# Minibinder substitutions against antibiotic biosynthesis monooxygenase

Target, antibiotic biosynthesis monooxygenase: MRAMTVVKFKPKPGMEEEFEALYKSLKREFDGLRRMSLVKSTDGGYFGVGEWDSFDHLVAARQAMQDNLDKFRHTLSSFSEDMGVTDAMSGNVAFRWKFDGAVNGQ

Starting binder: SETKEEIVRRYRRKIRRYLRRMRRKLRRALRGAGGEQAREITQKYRDIMRFDVHLLHGQMRNELERA

All structures and binding effects here were computed, and none was measured.

## Helix 2 and the target's loop

Trial 1 made Q43E in the binder's second helix, where Q43 hydrogen-bonded to the backbone of target M83 and rested on G84. Once it was introduced, the predicted interaction stayed about the same, and the starting design remained the running best. E43 bonded to target S78 instead, perhaps an even trade.

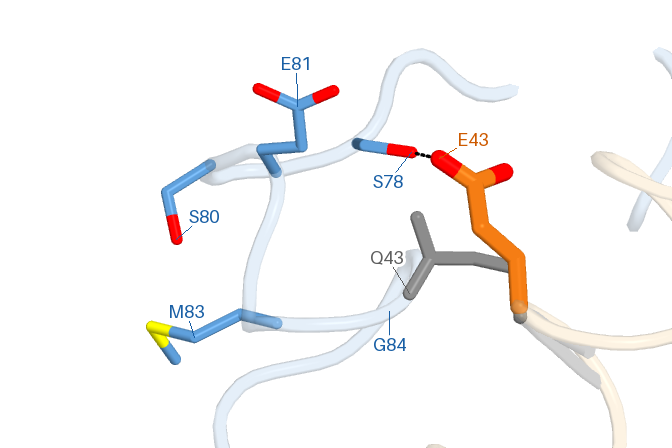
Q43E near target S78, M83 and G84, with the old side chain gray, the new one orange and target residues blue. Dashes in these pictures mark polar contacts in a single prediction; only those that persist from model to model count as bonds in the text.

Trial 2 combined K44E/R50K/F51M. K44 had formed a salt bridge with target D70 and lain against R73, R50 had bonded to the T86 backbone, and F51 had packed against R62, M65 and A88. The set tended to worsen predicted binding and was dropped. No reliable pose emerged. An acid facing D70 may have been repelled, but the three effects could not be separated.

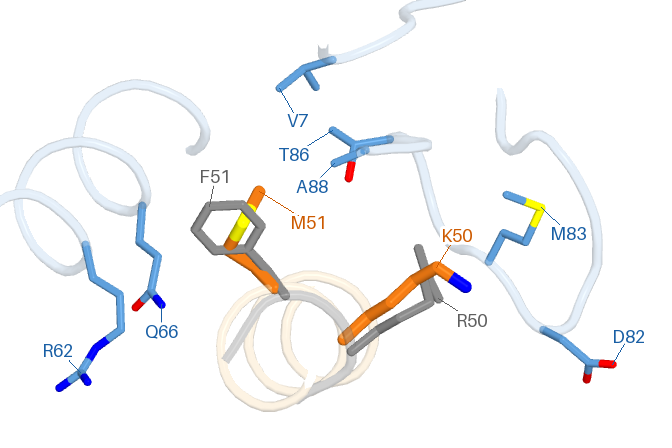
F51M and R50K with target R62, M83, T86 and A88.

Trial 3 shortened an acidic side chain with E40D, at a helix 2 position without lasting target contact. With it adopted, the target was expected to be held about equally tightly, so it was not kept. D40 also stayed clear of the target.

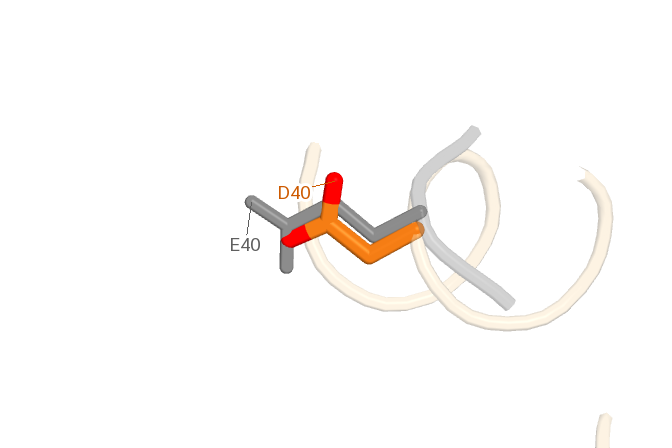
E40D, with no target residue near enough to draw.

## The flanks and center of helix 2

Trial 4 tested E65T near the binder's C terminus, where E65 had no stable partner. Once threonine was in place, the modelled interaction persisted essentially unaltered, and the running best stood. T65 found no partner either.

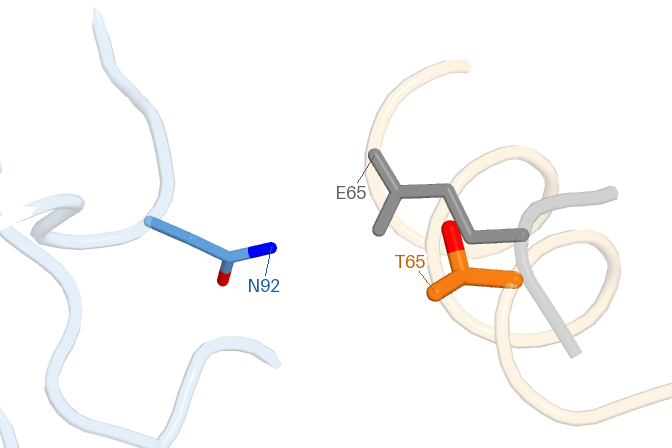
E65T with target N92.

Trial 5 joined Q43I/R46G/Q59E. Q43 had contacted target M83 and G84, R46 had grazed E81, and Q59 had packed against F55 and V59. The combination tended to leave predicted binding alone and was set aside. I43 still rested on G84, G46 made no lasting contact, and E59 kept its packing but sat near the like-charged target D56. Either the effects were small or they cancelled.

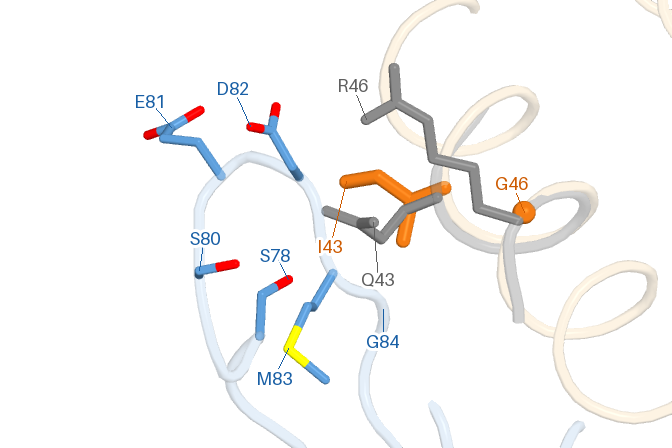
Q43I and R46G with target E81, D82, M83 and G84.

Trial 6 made K44Q/D47I/R50D. K44 had paired with target D70, and R50 with the T86 backbone. Between them, D47 had formed a salt bridge with R73 and hydrogen bonds to the G84 and V85 backbone. With these substitutions, the target was predicted to be held more weakly, and they were discarded. The pose was uncertain. Neither glutamine nor isoleucine can form a salt bridge, a plausible cause, though no substitution was isolated.

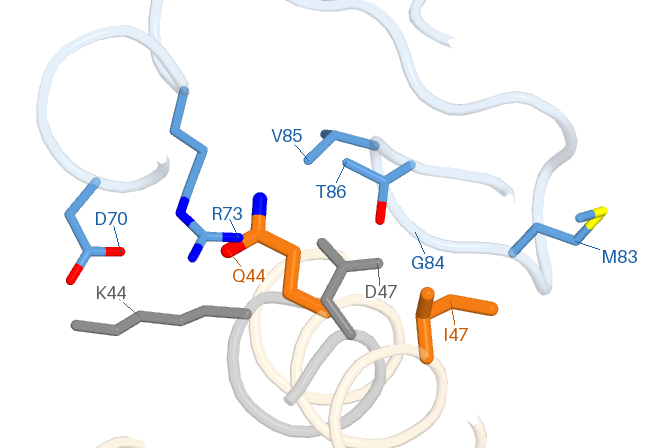
D47I and K44Q with target D70, R73, G84 and V85.

## Opposite the target's R62

Trial 7 tested K44E/D52E/L55Y. Besides the K44 bridge to target D70, this involved D52, which had formed a salt bridge with R62, and L55, which had nestled among target F55, L58, V59 and R62. Once all three were introduced, the computed interaction weakened, and the running best stood. No dependable pose was found. Charge reversal at 44 and added bulk at 52 or 55 were all possible causes.

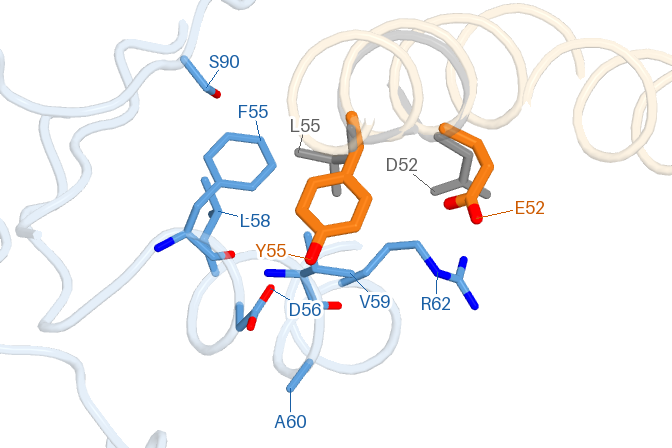
L55Y and D52E, laid onto the earlier design's pose, with target F55, L58, V59 and R62.

Trial 8 made D52G, removing the side chain that lay against target R62 and paired with its charge. This tended to improve predicted binding and became the running best. G52 only brushed R62. Binder H54 gained packing on target A88 but lost its bond to the S90 backbone, L55 lost contact with R62, and binder R21 came near that like-charged arginine. These contacts did not clearly explain the gain, though the extra room may have let the helix settle differently.

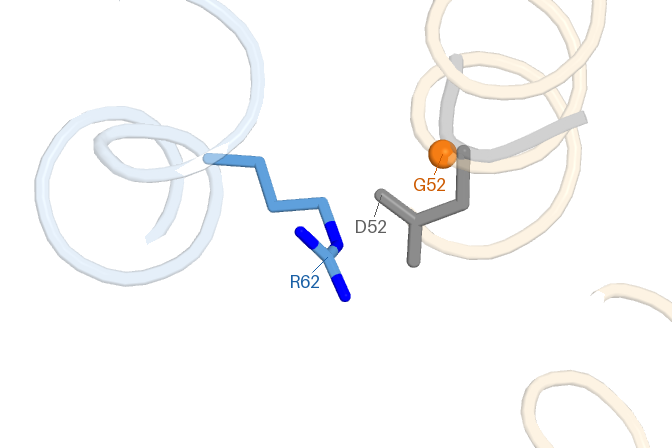
D52G with target R62.

## Polar contacts along the target's loop, strand and helix

Trial 9 repeated Q43E on the D52G design, in which Q43 hydrogen-bonded to target S78. With glutamate there, the target was expected to be held about as tightly, and it was not retained. E43 had no lasting contact, suggesting that the S78 bond mattered little.

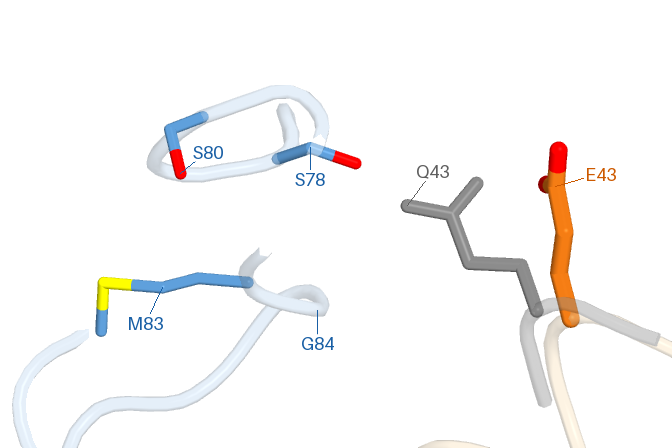
Q43E with target S78, M83 and G84.

Trial 10 made H54S. The histidine had lain along target strand residues A88, M89 and S90, hydrogen-bonding to S90. Once serine was introduced, the predicted interaction weakened, and H54 stayed. The pose became uncertain. Serine can hydrogen-bond, but it probably lacked the reach and flat surface to cover the strand.

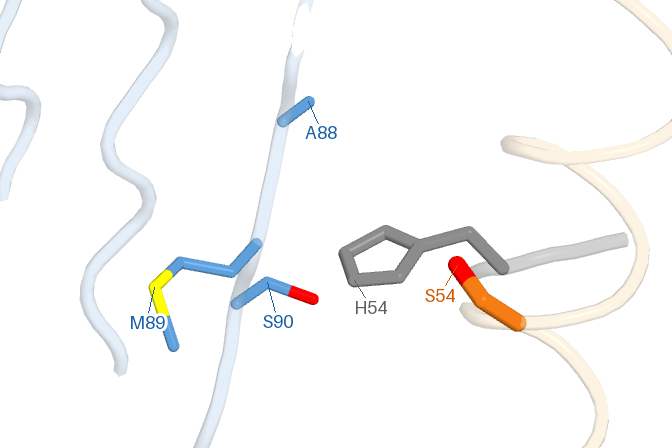
H54S with target A88, M89 and S90.

Trial 11 took K44Q alone, replacing the lysine that packed against target D70 and R73 and formed a salt bridge with D70. It worsened modelled binding greatly and was dropped. No trustworthy pose remained. Glutamine is polar but neutral, so the positive charge seemed important, consistent with the earlier sets that removed it.

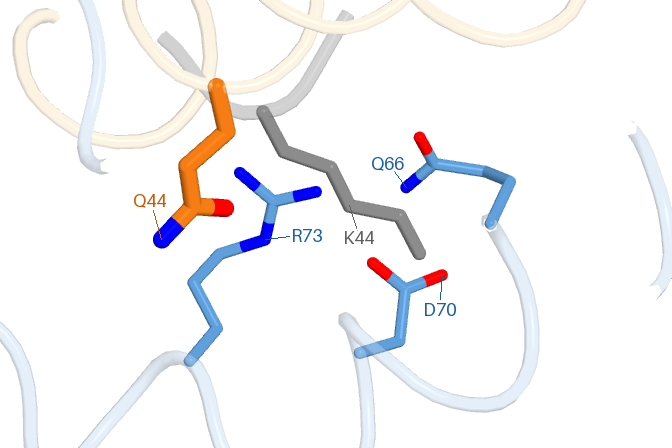
K44Q with target Q66, D70 and R73.

Trial 12 reversed a charge with D47R, where the aspartate had engaged target R73 and the backbone of G84 and V85. With arginine adopted, the target was predicted to be held far more weakly, so D47 stayed. The binder could not be placed reliably. Arginine would likely repel R73, and it cannot accept hydrogen bonds from backbone amides as a carboxylate can.

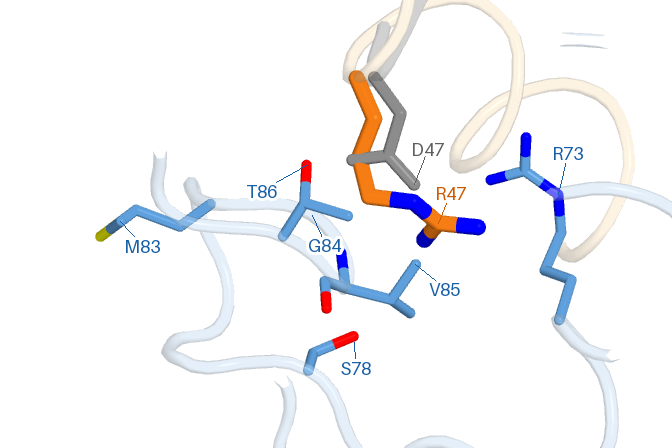
D47R, laid onto the earlier design's pose, with target R73, G84, V85 and T86.

## Around the target's F55

Trial 13 made L55F, at the binder leucine that packed against target L58 and V59. Once the ring was introduced, the computed interaction weakened sharply, and leucine was retained. No convincing pose was found. Phenylalanine is also hydrophobic, so size or shape was the likely problem, as it may have been for tyrosine earlier.

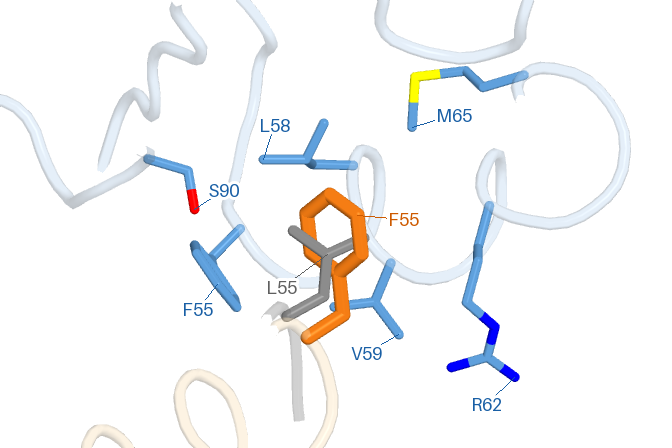
Binder L55F with target F55, L58, V59 and R62.

Trial 14 tested N62I, replacing a binder asparagine that hydrogen-bonded to target N92. It tended to improve predicted binding and joined D52G in the running best. I62 packed against target F55 and N92. Covering the aromatic ring with a nonpolar side chain was probably worth more than a hydrogen bond that water could also supply.

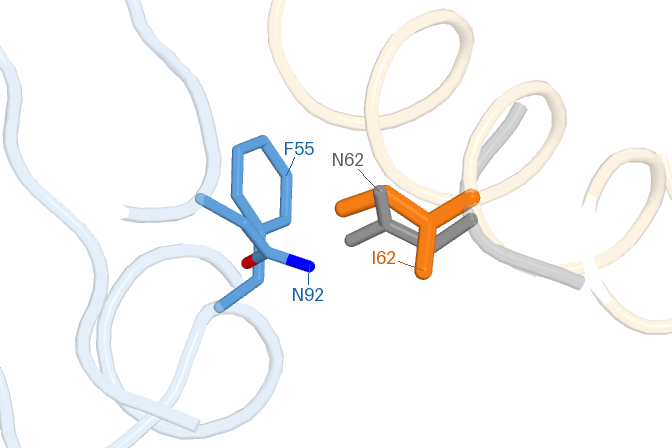
Binder N62I with target F55 and N92.

## Across the target's loop and helical face

Trial 15 combined Y18F/Q43T/R50G. Y18, on helix 1, had skimmed target R62, and Q43 by then only brushed M83 and G84. R50 had packed against M83 and bonded to the T86 backbone. With the three adopted, the target was expected to be held much more tightly, and all entered the running best.

F18 still skimmed R62, T43 lightly touched target R73, S78, G84 and V85, and G50 had no stable contact. Binder R46 now bonded to the E81 backbone and packed against D82 and M83. Binder R21 no longer sat near R62, and Q59 lost a bond to target D56. Smaller neighbors may have let R46 reach the loop, but no single substitution could be credited.

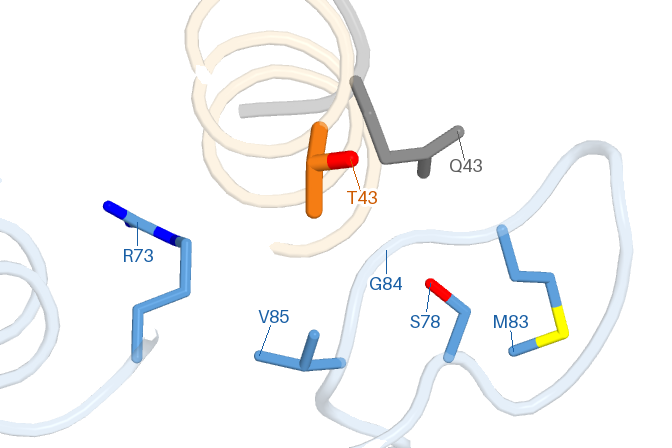
Q43T with target R73, S78, G84 and V85.

Trial 16 made L55M, where the binder's leucine packed against target L58, V59 and R62. Once methionine was introduced, the modelled interaction weakened greatly, and it was discarded. M55 touched the same residues, so the contacts did not explain the loss. Together with the aromatic variants, it suggested a preference for leucine's compact, branched shape.

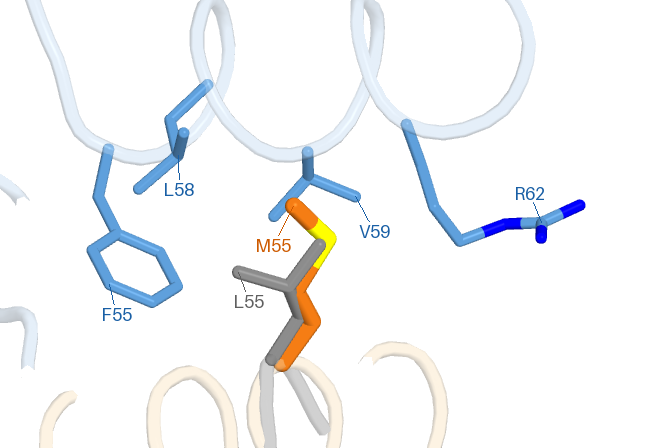
Binder L55M with target L58, V59 and R62.

Trial 17 joined K25R/D47E/I48S. K25, on helix 1, had no regular partner, and I48 had packed against target Q66. D47 had bridged to R73, packed against L69 and G84, and bonded to the V85 and T86 backbone. The set made predicted binding far worse and was dropped.

R25 bonded to target Q63 but approached the positive R62, while S48 bonded to R62 and still touched Q66. E47 kept the salt bridge and bonded to T86, but lost L69 and V85. Binder R46 lost its loop contacts, whereas F18 gained packing on R62 and Q59 a bond to D56. The longer acid may have displaced the helix from the loop, though any of the three could have contributed.

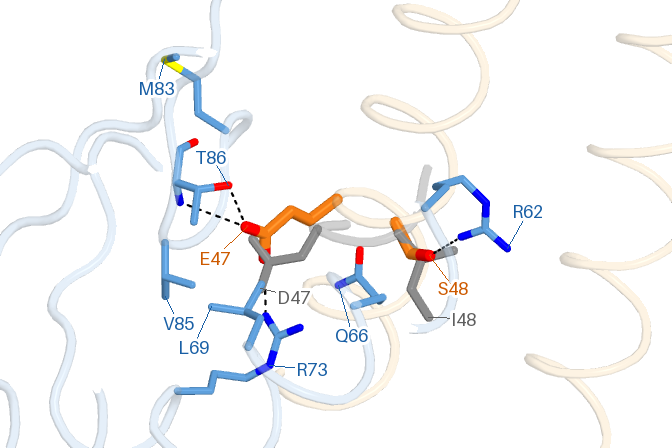
D47E and I48S with target R62, Q66, R73 and T86.

Trial 18 added a side chain with G58D, where the binder's glycine just grazed target F55. With aspartate there, the target was predicted to be held much more weakly, so glycine stayed. The pose was unreliable. There was probably little room here, and a charge is a poor match for a nonpolar ring.

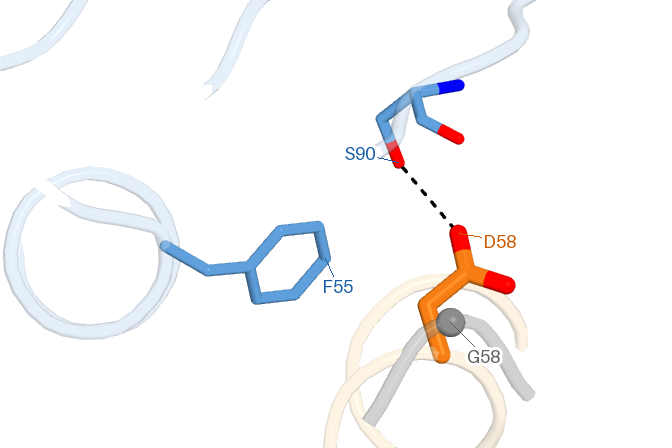
Binder G58D with target F55 and S90.

Trial 19 made I48M, at the isoleucine resting on target Q66. Once it was introduced, the computed interaction weakened sharply, and I48 was retained. M48 still packed against Q66, and binder F18, K44 and Q59 gained contacts with target R62, D70 and D56, respectively. However, R46 lost its packing on D82 and M83, as in the I48S combination. Isoleucine may therefore have helped seat the helix against the loop.

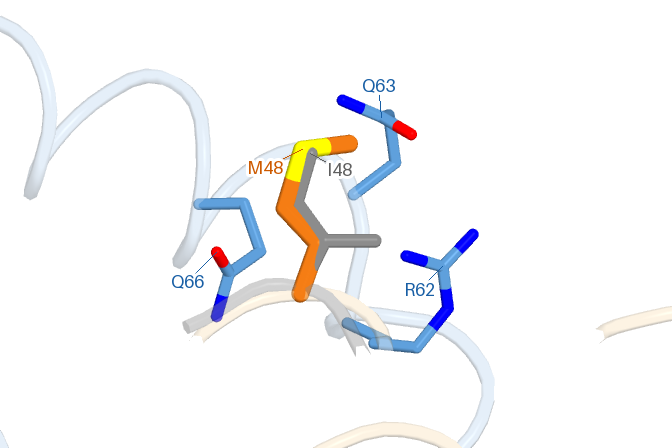
I48M with target R62, Q63 and Q66.

## The whole interface

The overall best design came from trial 15 and carried Y18F/Q43T/R50G/D52G/N62I. It was predicted to bind far better than the start, with a confidently modelled interface.

Final binder: SETKEEIVRRYRRKIRRFLRRMRRKLRRALRGAGGEQAREITTKYRDIMGFGVHLLHGQMRIELERA

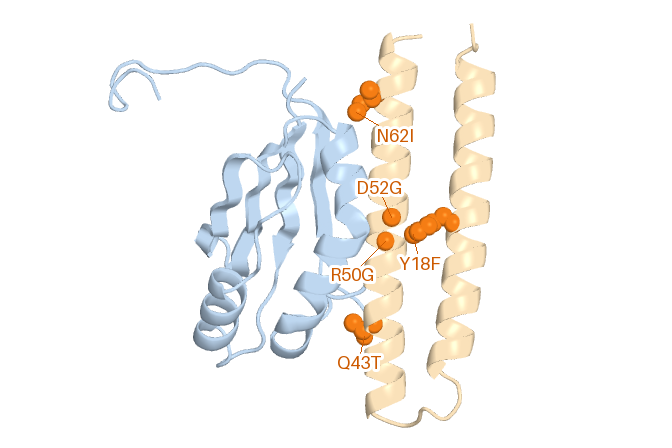
The final complex, with the target pale blue, the binder pale orange and side chains that differ from the start as orange spheres.

The predictions favored an interface carried by the binder's second helix. At one end, they called for a positive K44 opposite target D70 and a short, acidic D47 engaging R73 and the loop backbone. Beside these, R46 lay along target E81 to M83, although it had seemed dispensable before it made those contacts.

In the middle, the models favored branched I48 against target Q66, H54 along A88 to S90, and leucine at 55 against L58, V59 and R62. Aromatic F51 covered target R62, M65 and A88, but was never varied alone. At the far end, Q59 rested on target F55 and V59, and nonpolar I62 was preferred to asparagine beside F55. Glycine suited binder positions 52 and 58 and, within a combination, 50. Positions 40, 43 and 65 tolerated the single substitutions tried.

The predictions argued against removing the charge at 44, reversing it at 47, shrinking H54 to serine or placing an acid at 58. They also disfavored methionine at 48 or 55 and an aromatic ring at 55, suggesting that these sites needed a particular shape as well as hydrophobicity.